Designing an antibody against bacterial ribosome hibernation promoting factor

How does an antibody hold a surface that is both acidic and greasy? This site on ribosome hibernation promoting factor sets carboxylates beside aromatic rings, with a few basic residues nearby, so a binder must cover hydrocarbon while keeping charges paired or wet. All the structures and binding changes here were computed, not measured.

The target: MRVTFTARHFKASEQLRQYAENEVKKLKKFFDGIVDCDVILTKQRANCTVEITINVHNSVLPVKETSDDFFKSIDLAVEKMERQLKKYKEKLRGHPRKKLSESIPIVKEEKEKIEQI

The starting antibody Fv: VH: EVQLVESGAEVVKPGASVKMSCKASGYDFTDFFMHWIKQTPGQGLEWIGAIYPDNDDTSYTQKFKVKATLTSDKSSSTAYMQLSSLTSEDSAVYFCARTHEESDYIIQYWGQGTSVTVSS VL: DIVMTQSPASLTVSLGQRATISCRASKSVRGLRTNYLHWYQQRPGQPPKLLIYLAKFLNSGVPARFNGSGSGTDFTLNIHPVEEEDAATYYCQHSISSPFTFGSGTKLEIK

A model of the two together, with the target as the first chain:
Amino acid sequence: MRVTFTARHFKASEQLRQYAENEVKKLKKFFDGIVDCDVILTKQRANCTVEITINVHNSVLPVKETSDDFFKSIDLAVEKMERQLKKYKEKLRGHPRKKLSESIPIVKEEKEKIEQI
Amino acid sequence: EVQLVESGAEVVKPGASVKMSCKASGYDFTDFFMHWIKQTPGQGLEWIGAIYPDNDDTSYTQKFKVKATLTSDKSSSTAYMQLSSLTSEDSAVYFCARTHEESDYIIQYWGQGTSVTVSS
Amino acid sequence: DIVMTQSPASLTVSLGQRATISCRASKSVRGLRTNYLHWYQQRPGQPPKLLIYLAKFLNSGVPARFNGSGSGTDFTLNIHPVEEEDAATYYCQHSISSPFTFGSGTKLEIK
Repeated sequence: MRVTFTARHFKASEQLRQYAENEVKKLKKFFDGIVDCDVILTKQRANCTVEITINVHNSVLPVKETSDDFFKSIDLAVEKMERQLKKYKEKLRGHPRKKLSESIPIVKEEKEKIEQI
Repeated sequence: EVQLVESGAEVVKPGASVKMSCKASGYDFTDFFMHWIKQTPGQGLEWIGAIYPDNDDTSYTQKFKVKATLTSDKSSSTAYMQLSSLTSEDSAVYFCARTHEESDYIIQYWGQGTSVTVSS
Repeated sequence: DIVMTQSPASLTVSLGQRATISCRASKSVRGLRTNYLHWYQQRPGQPPKLLIYLAKFLNSGVPARFNGSGSGTDFTLNIHPVEEEDAATYYCQHSISSPFTFGSGTKLEIK
């Protein structure tokens, strides 16, 4: 799996880059058909935005998360992408759409902890 | 090249107020929280609170909500902390500190500290 | 408030050996996938200096002989090999929620 990392409007540390790459590489355990993964980090004042785009067999799966912490934004984006890969895998198996999802993990936002600053 | 230069040592009487400064340089002052931390030999390091200079939003430890007031001046890139109704327990070194560029939850750059001595 | 308990309060380590410092939080300091636990070094007469952030990442310019580990409530700072310049007080600190409390500190002496 090829991972492309781009930082916009700031100079990313080696630690942040490695964290992003390592976390997105874990997505292969949810779907081994991942070809490319593009990670774009954008800083706008206090906003730390992470965009992850995954190329799978003729499909593109995007996610975007924003917070006041790039590590938190990566965590949220990766969690959201895990859910999208699970749904994509279900489509490939021809699964009927009427089956109720029993549990898609609800990503718990850390905003309540952040606002205490 | 980030620098935080704090105001000089203060010797003050009980019941008075003191206002110390933290002048920032080498970055855009309004883009980062400024934190304040108290250090005493017996209690170590205590987080007082933080201010976001862009909008002057503040957060305090409950213990310091009445004791400390955080303000900032965008035009001079200077953060301030005022301590009121001073007692001997306020004698400490007070640090200003700025967050890491990648997270508001990581304190990275520290001033040299302002020593406050409350004596009768 | 989350109480940060460090142990030991002080230790003396021979030059070149390993120093191990523990930090325990009264509540988990783990977010979704990342631990909001940081380590600071303070030499006498100086401000604290960030060593390790998010439990395990070395801050810029920090030597690789410093290593952080742990998750949830239990964290460890290891220094190996210990050098003369490592004589200092070490503090852990969490930032999962306000207030961002510090541990009581561990004084490291080199013999």

H: and L: mark the heavy and light chains, each numbered sequentially. Target residues have no prefix.

1. We began with H:S59→T, H:I106→A and L:Y36→F. H:S59 had no steady contact, H:I106 grazed F71, and L:Y36 packed against and hydrogen-bonded to D69. With these mutations, the predicted association deteriorated sharply. No reliable pose emerged. Losing the tyrosine hydroxyl may have stranded D69, but the three changes were not separated.

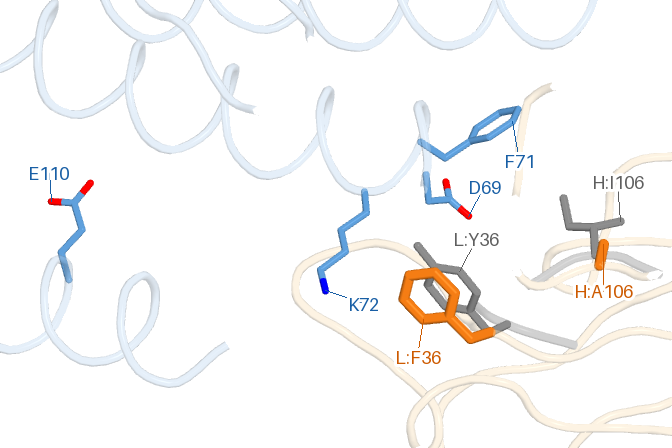
L:Y36→F and H:I106→A with target D69, F71, K72 and E110, showing old side chains in gray, new ones in orange and target residues in blue. Dashes in these pictures mark polar contacts in a single prediction; the text counts only contacts that most of the models share.

2. H:D54→Y replaced a CDR-H2 aspartate that formed a salt bridge with R45. It was expected to improve binding, and became the best design so far. The tyrosine packed against R45. Arginine offers a flat face and a hydrocarbon stem, and covering those may be worth more than an exposed ion pair.

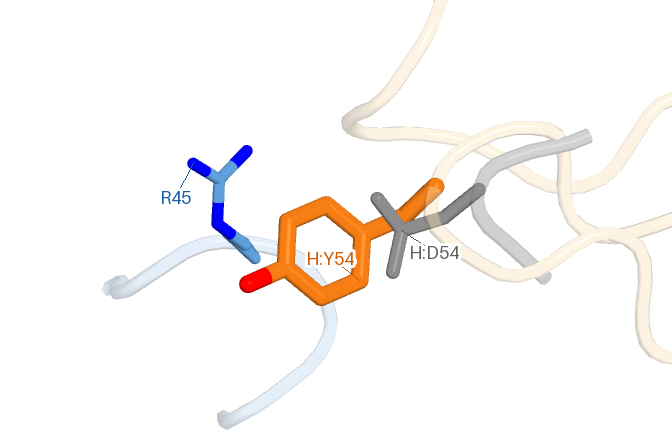
H:D54→Y beside target R45.

3. Next came L:R33→K, L:F57→I and L:F100→W. L:R33, in CDR-L1, bridged to E23 and E82, packed on D75 and E79, and bonded to D75 through its backbone. L:F57 lay against Q15, Y19 and F71, while L:F100 had no steady partner. Compared with the best design so far, this variant showed essentially no change in predicted affinity and was set aside. Lysine kept the E82 bridge and D75 packing, isoleucine kept Q15 and F71, and tryptophan found no lasting contact. Enough of the interface apparently survived.

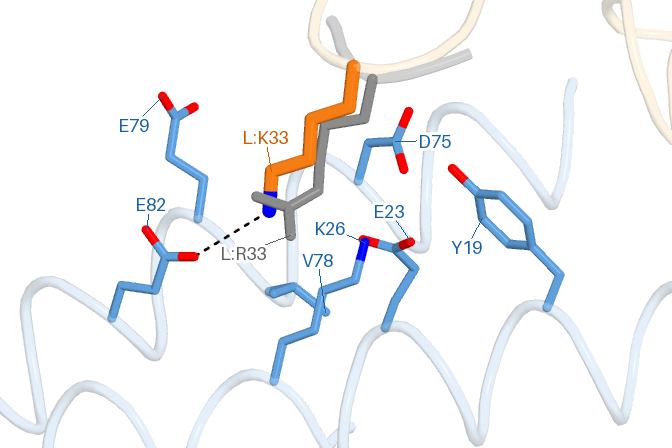
L:R33→K among target Y19, E23, K26, D75, V78, E79 and E82.

4. L:R33→S shortened the same arginine, with its bridges to E23 and E82. It yielded a binder predicted to grip far less firmly, and was dropped. Serine hydrogen-bonded to E23 and kept the backbone bond, but lost the bridges and packing. L:T34 also lost its hydrogen bonds, and L:F57 left F71. Serine was perhaps too small to support this patch.

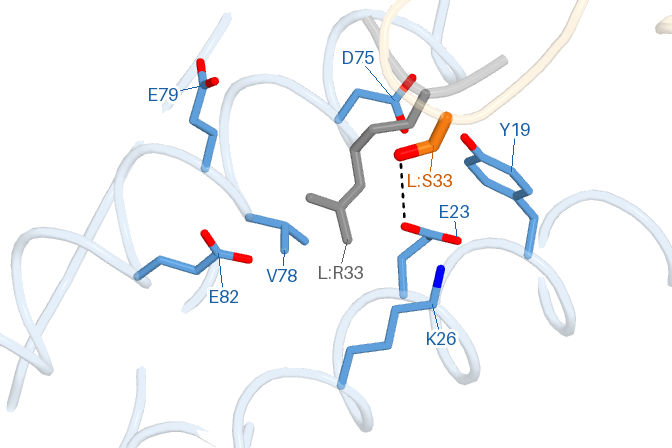
L:R33→S among target Y19, E23, K26, D75, V78, E79 and E82.

5. This variant combined H:S103→D, H:D104→N and L:R33→P. In CDR-H3, H:S103 hydrogen-bonded to D69 and H:D104 paired backbones with D68, while L:R33 held the acidic patch. Binding was expected to fall steeply, so we kept the best design so far. The pose shifted, and none of the new residues held a steady contact. An aspartate facing D69 invites repulsion, and proline cannot donate a backbone hydrogen bond. Either could have contributed.

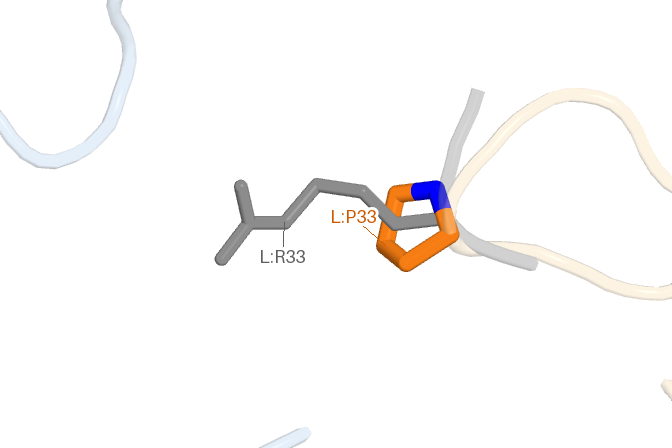
L:R33→P, with the old binder laid onto the new pose and no target residue close enough to draw.

6. Then came H:F32→K, L:L32→S and L:L58→M. H:F32 brushed K43, L:L32 packed on D75 and L76, and the L:L58 backbone bonded to Q15. Per the model, the trio probably lowered affinity, and it was not kept. Methionine preserved the backbone bond, serine traded packing for a hydrogen bond to E79, and lysine sat near K43. Lost packing and like-charge repulsion were both plausible costs.

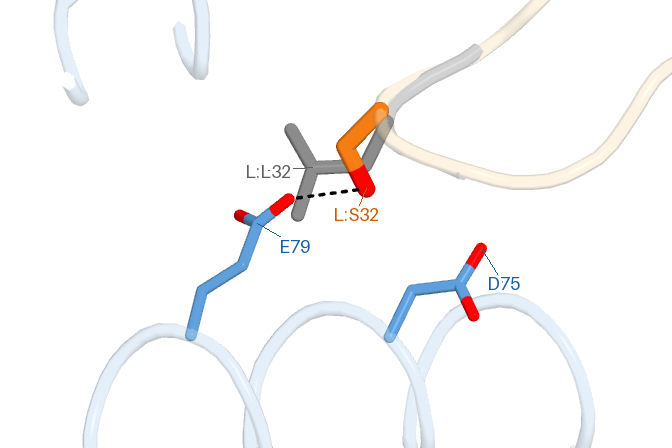
L:L32→S with target D75 and E79, the old binder laid onto the new pose.

7. L:R33→N put a neutral amide in place of the arginine bridging E23 and E82. The modelled association seemed to hold, and the arginine stayed. Asparagine hydrogen-bonded to Y19 and E23 and kept both the backbone bond and the packing at D75. L:T34 lost its hydrogen bonds here too, so that loss alone hardly explained the serine result. Polar contacts with adequate packing could apparently stand in for charge.

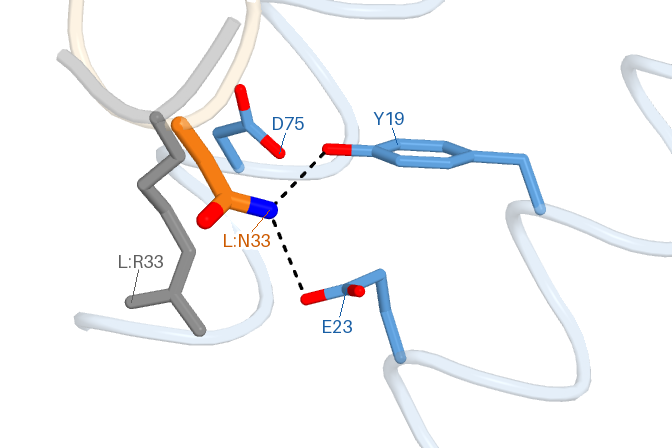
L:R33→N with target Y19, E23 and D75.

8. We turned to H:D31→M, H:E102→R and L:L58→V. H:D31 bridged to R45, and the L:L58 backbone bonded to Q15. H:E102 nestled against F10, L16 and F70, hydrogen-bonding to S13 and the F70 backbone. The combination was expected to weaken binding greatly and was discarded. The model could not place it with confidence. A longer, oppositely charged residue in the H:E102 pocket was a likely suspect, though never tested alone.

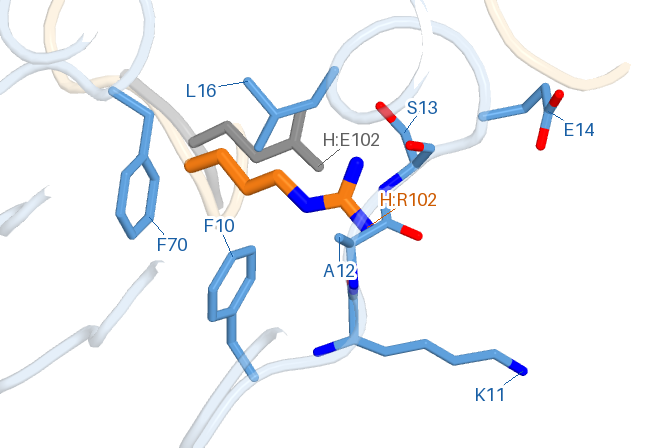
H:E102→R with target F10, K11, A12, S13, E14, L16 and F70, the variant laid onto the earlier design's pose.

9. H:Y105→R changed a CDR-H3 tyrosine that hydrogen-bonded to D68 and K72 and packed on both, as well as on D69. This binder showed a large gain in predicted affinity and became the best design so far. Arginine packed on D68 and formed a salt bridge with it, and H:D104 no longer sat close to that like charge. Complementing D68 apparently outweighed having K72 nearby.

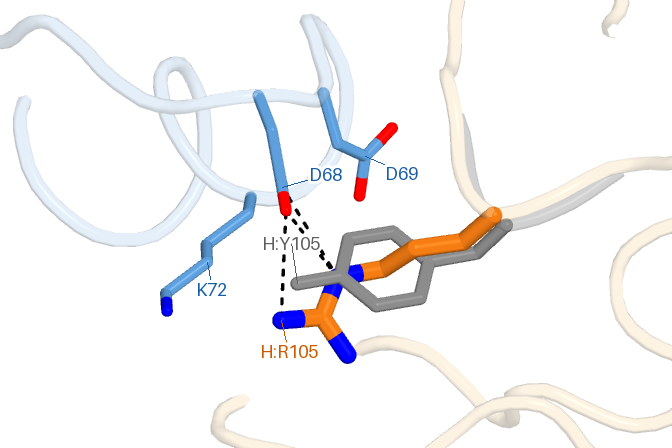
H:Y105→R with target D68, D69 and K72.

10. On that background came H:D104→S, L:T34→L and L:F57→I. H:D104 paired backbones with D68, L:T34 hydrogen-bonded to Y19 and D75, and L:F57 covered Q15, Y19 and F71. Together they yielded a binder predicted to grip more firmly, and all three were carried forward. Serine added packing and another hydrogen bond at D68. Leucine settled against Y19 and F71, while isoleucine retained Q15 and F71. Shedding an acid and covering aromatic rings may both have helped, but neither effect was isolated.

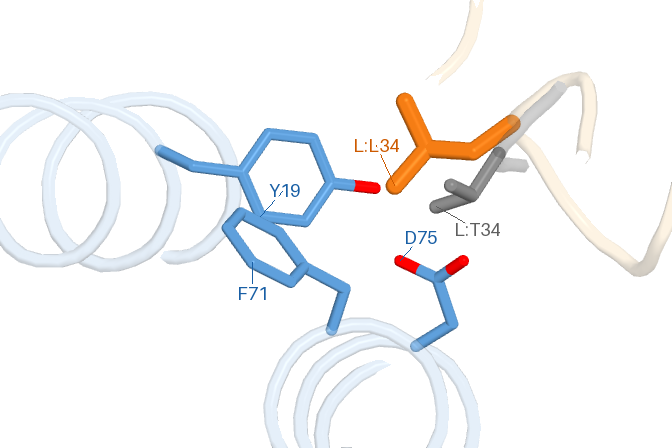
L:T34→L with target Y19, F71 and D75.

11. H:Y54→L exchanged the ring resting on R45 for a branched chain. Binding was expected to stay level with the best design so far, and tyrosine remained. Leucine also packed on R45, suggesting that this position benefited from nonpolar bulk, aromatic or otherwise.

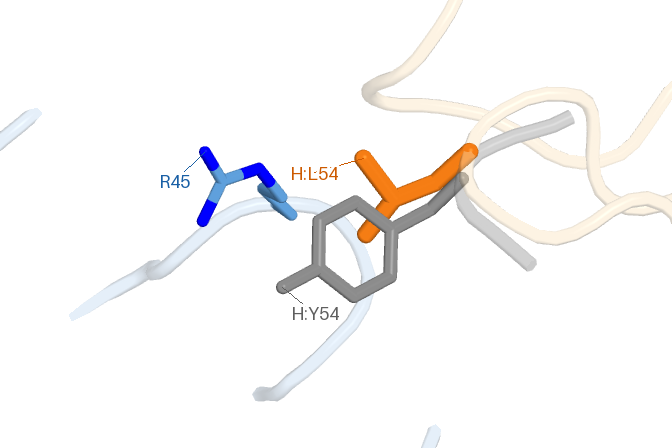
H:Y54→L beside target R45.

12. H:S104→R replaced the serine that packed on D68 and hydrogen-bonded to its backbone. Per the model, this probably lowered affinity, so serine stayed. Arginine gained a salt bridge with D68 but lost the extra hydrogen bond to its backbone. With H:R105 already pairing that carboxylate, a second bulky cation may have offered too little in return.

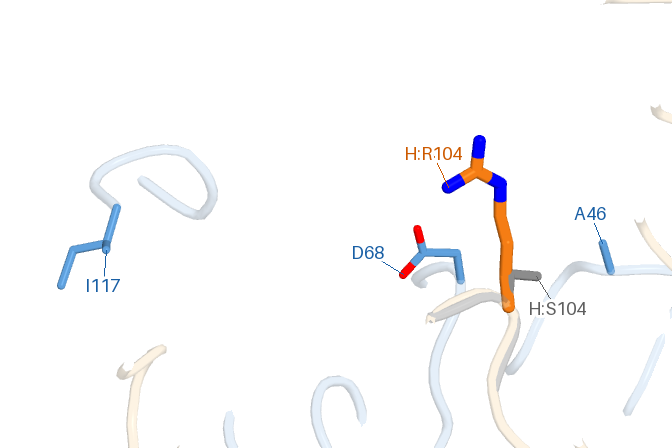
H:S104→R with target A46, D68 and I117.

13. Next were H:D31→V, H:E102→I and L:R33→Y. H:D31 packed on R45 and paired backbones with A46, H:E102 bonded to S13 from its pocket, and L:R33 bridged E23 and E82. The predicted association deteriorated severely, and the variant was dropped. All three new residues still packed against the target, but the bonds to A46, S13 and D75 and both bridges were gone. Packing alone probably could not replace so many polar contacts.

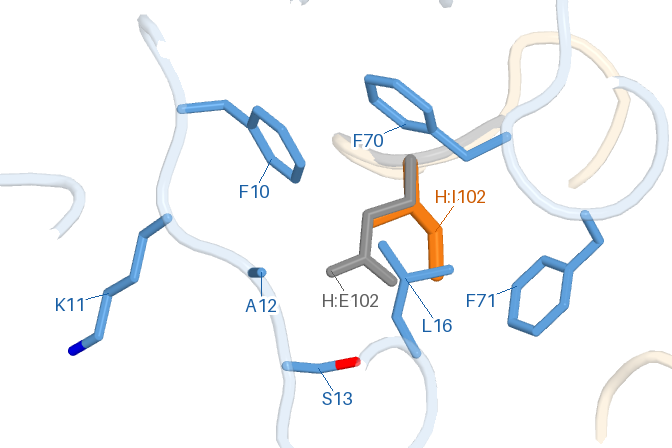
H:E102→I with target F10, K11, A12, S13, L16, F70 and F71.

14. H:A50→I enlarged a CDR-H2 alanine that only just reached I117. It was expected to leave binding much as it was, and was not adopted. Isoleucine did pack on I117, but a contact with the target's possibly mobile terminus may be worth little.

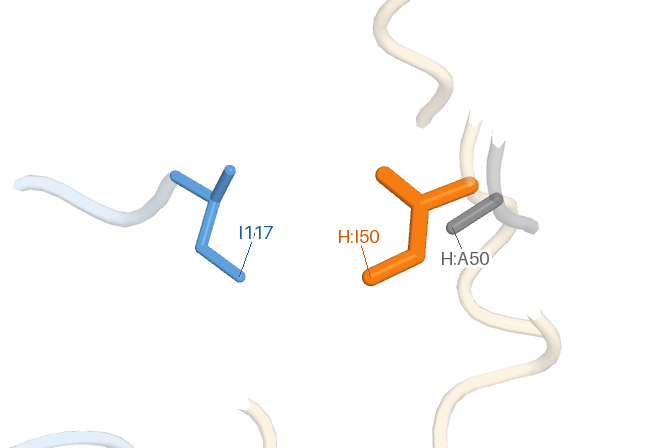
H:A50→I beside target I117.

The overall best was variant 10, carrying H:D54→Y, H:D104→S, H:Y105→R, L:T34→L and L:F57→I. It had a confidently modelled interface and was predicted to bind far better than the start.

Its sequence: VH: EVQLVESGAEVVKPGASVKMSCKASGYDFTDFFMHWIKQTPGQGLEWIGAIYPYNDDTSYTQKFKVKATLTSDKSSSTAYMQLSSLTSEDSAVYFCARTHEESSRIIQYWGQGTSVTVSS VL: DIVMTQSPASLTVSLGQRATISCRASKSVRGLRLNYLHWYQQRPGQPPKLLIYLAKILNSGVPARFNGSGSGTDFTLNIHPVEEEDAATYYCQHSISSPFTFGSGTKLEIK

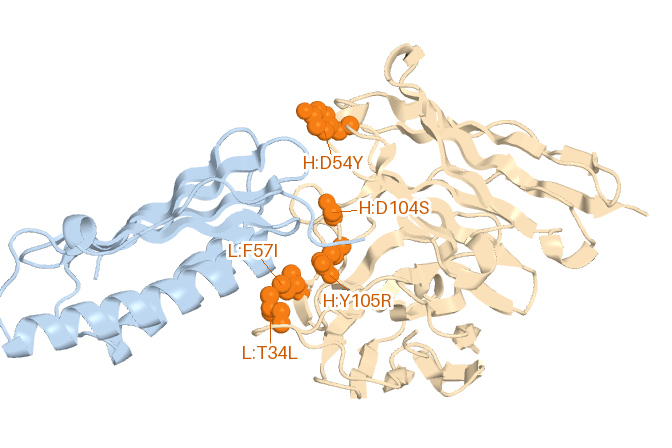
The final complex, with the target pale blue, the binder pale orange and side chains that differ from the start as orange spheres.

So what does this target want? The predictions favored a CDR-H3 with arginine at H:105 to pair with D68, and a small polar residue beside it at H:104. They favored tyrosine or leucine at H:54 against R45, and at L:33 a side chain offering both polar contacts and packing, such as arginine or asparagine.

On the weaker evidence of combined mutations, they favored keeping H:E102 bonded to S13, hydroxyls at H:103 and L:36 facing D69, and hydrophobic residues at L:32, L:34 and L:57 over L76, Y19 and F71. They argued against serine at L:33 and arginine at H:104, and less certainly against proline at L:33, like charges facing D69 or K43, and trading several polar contacts for packing alone.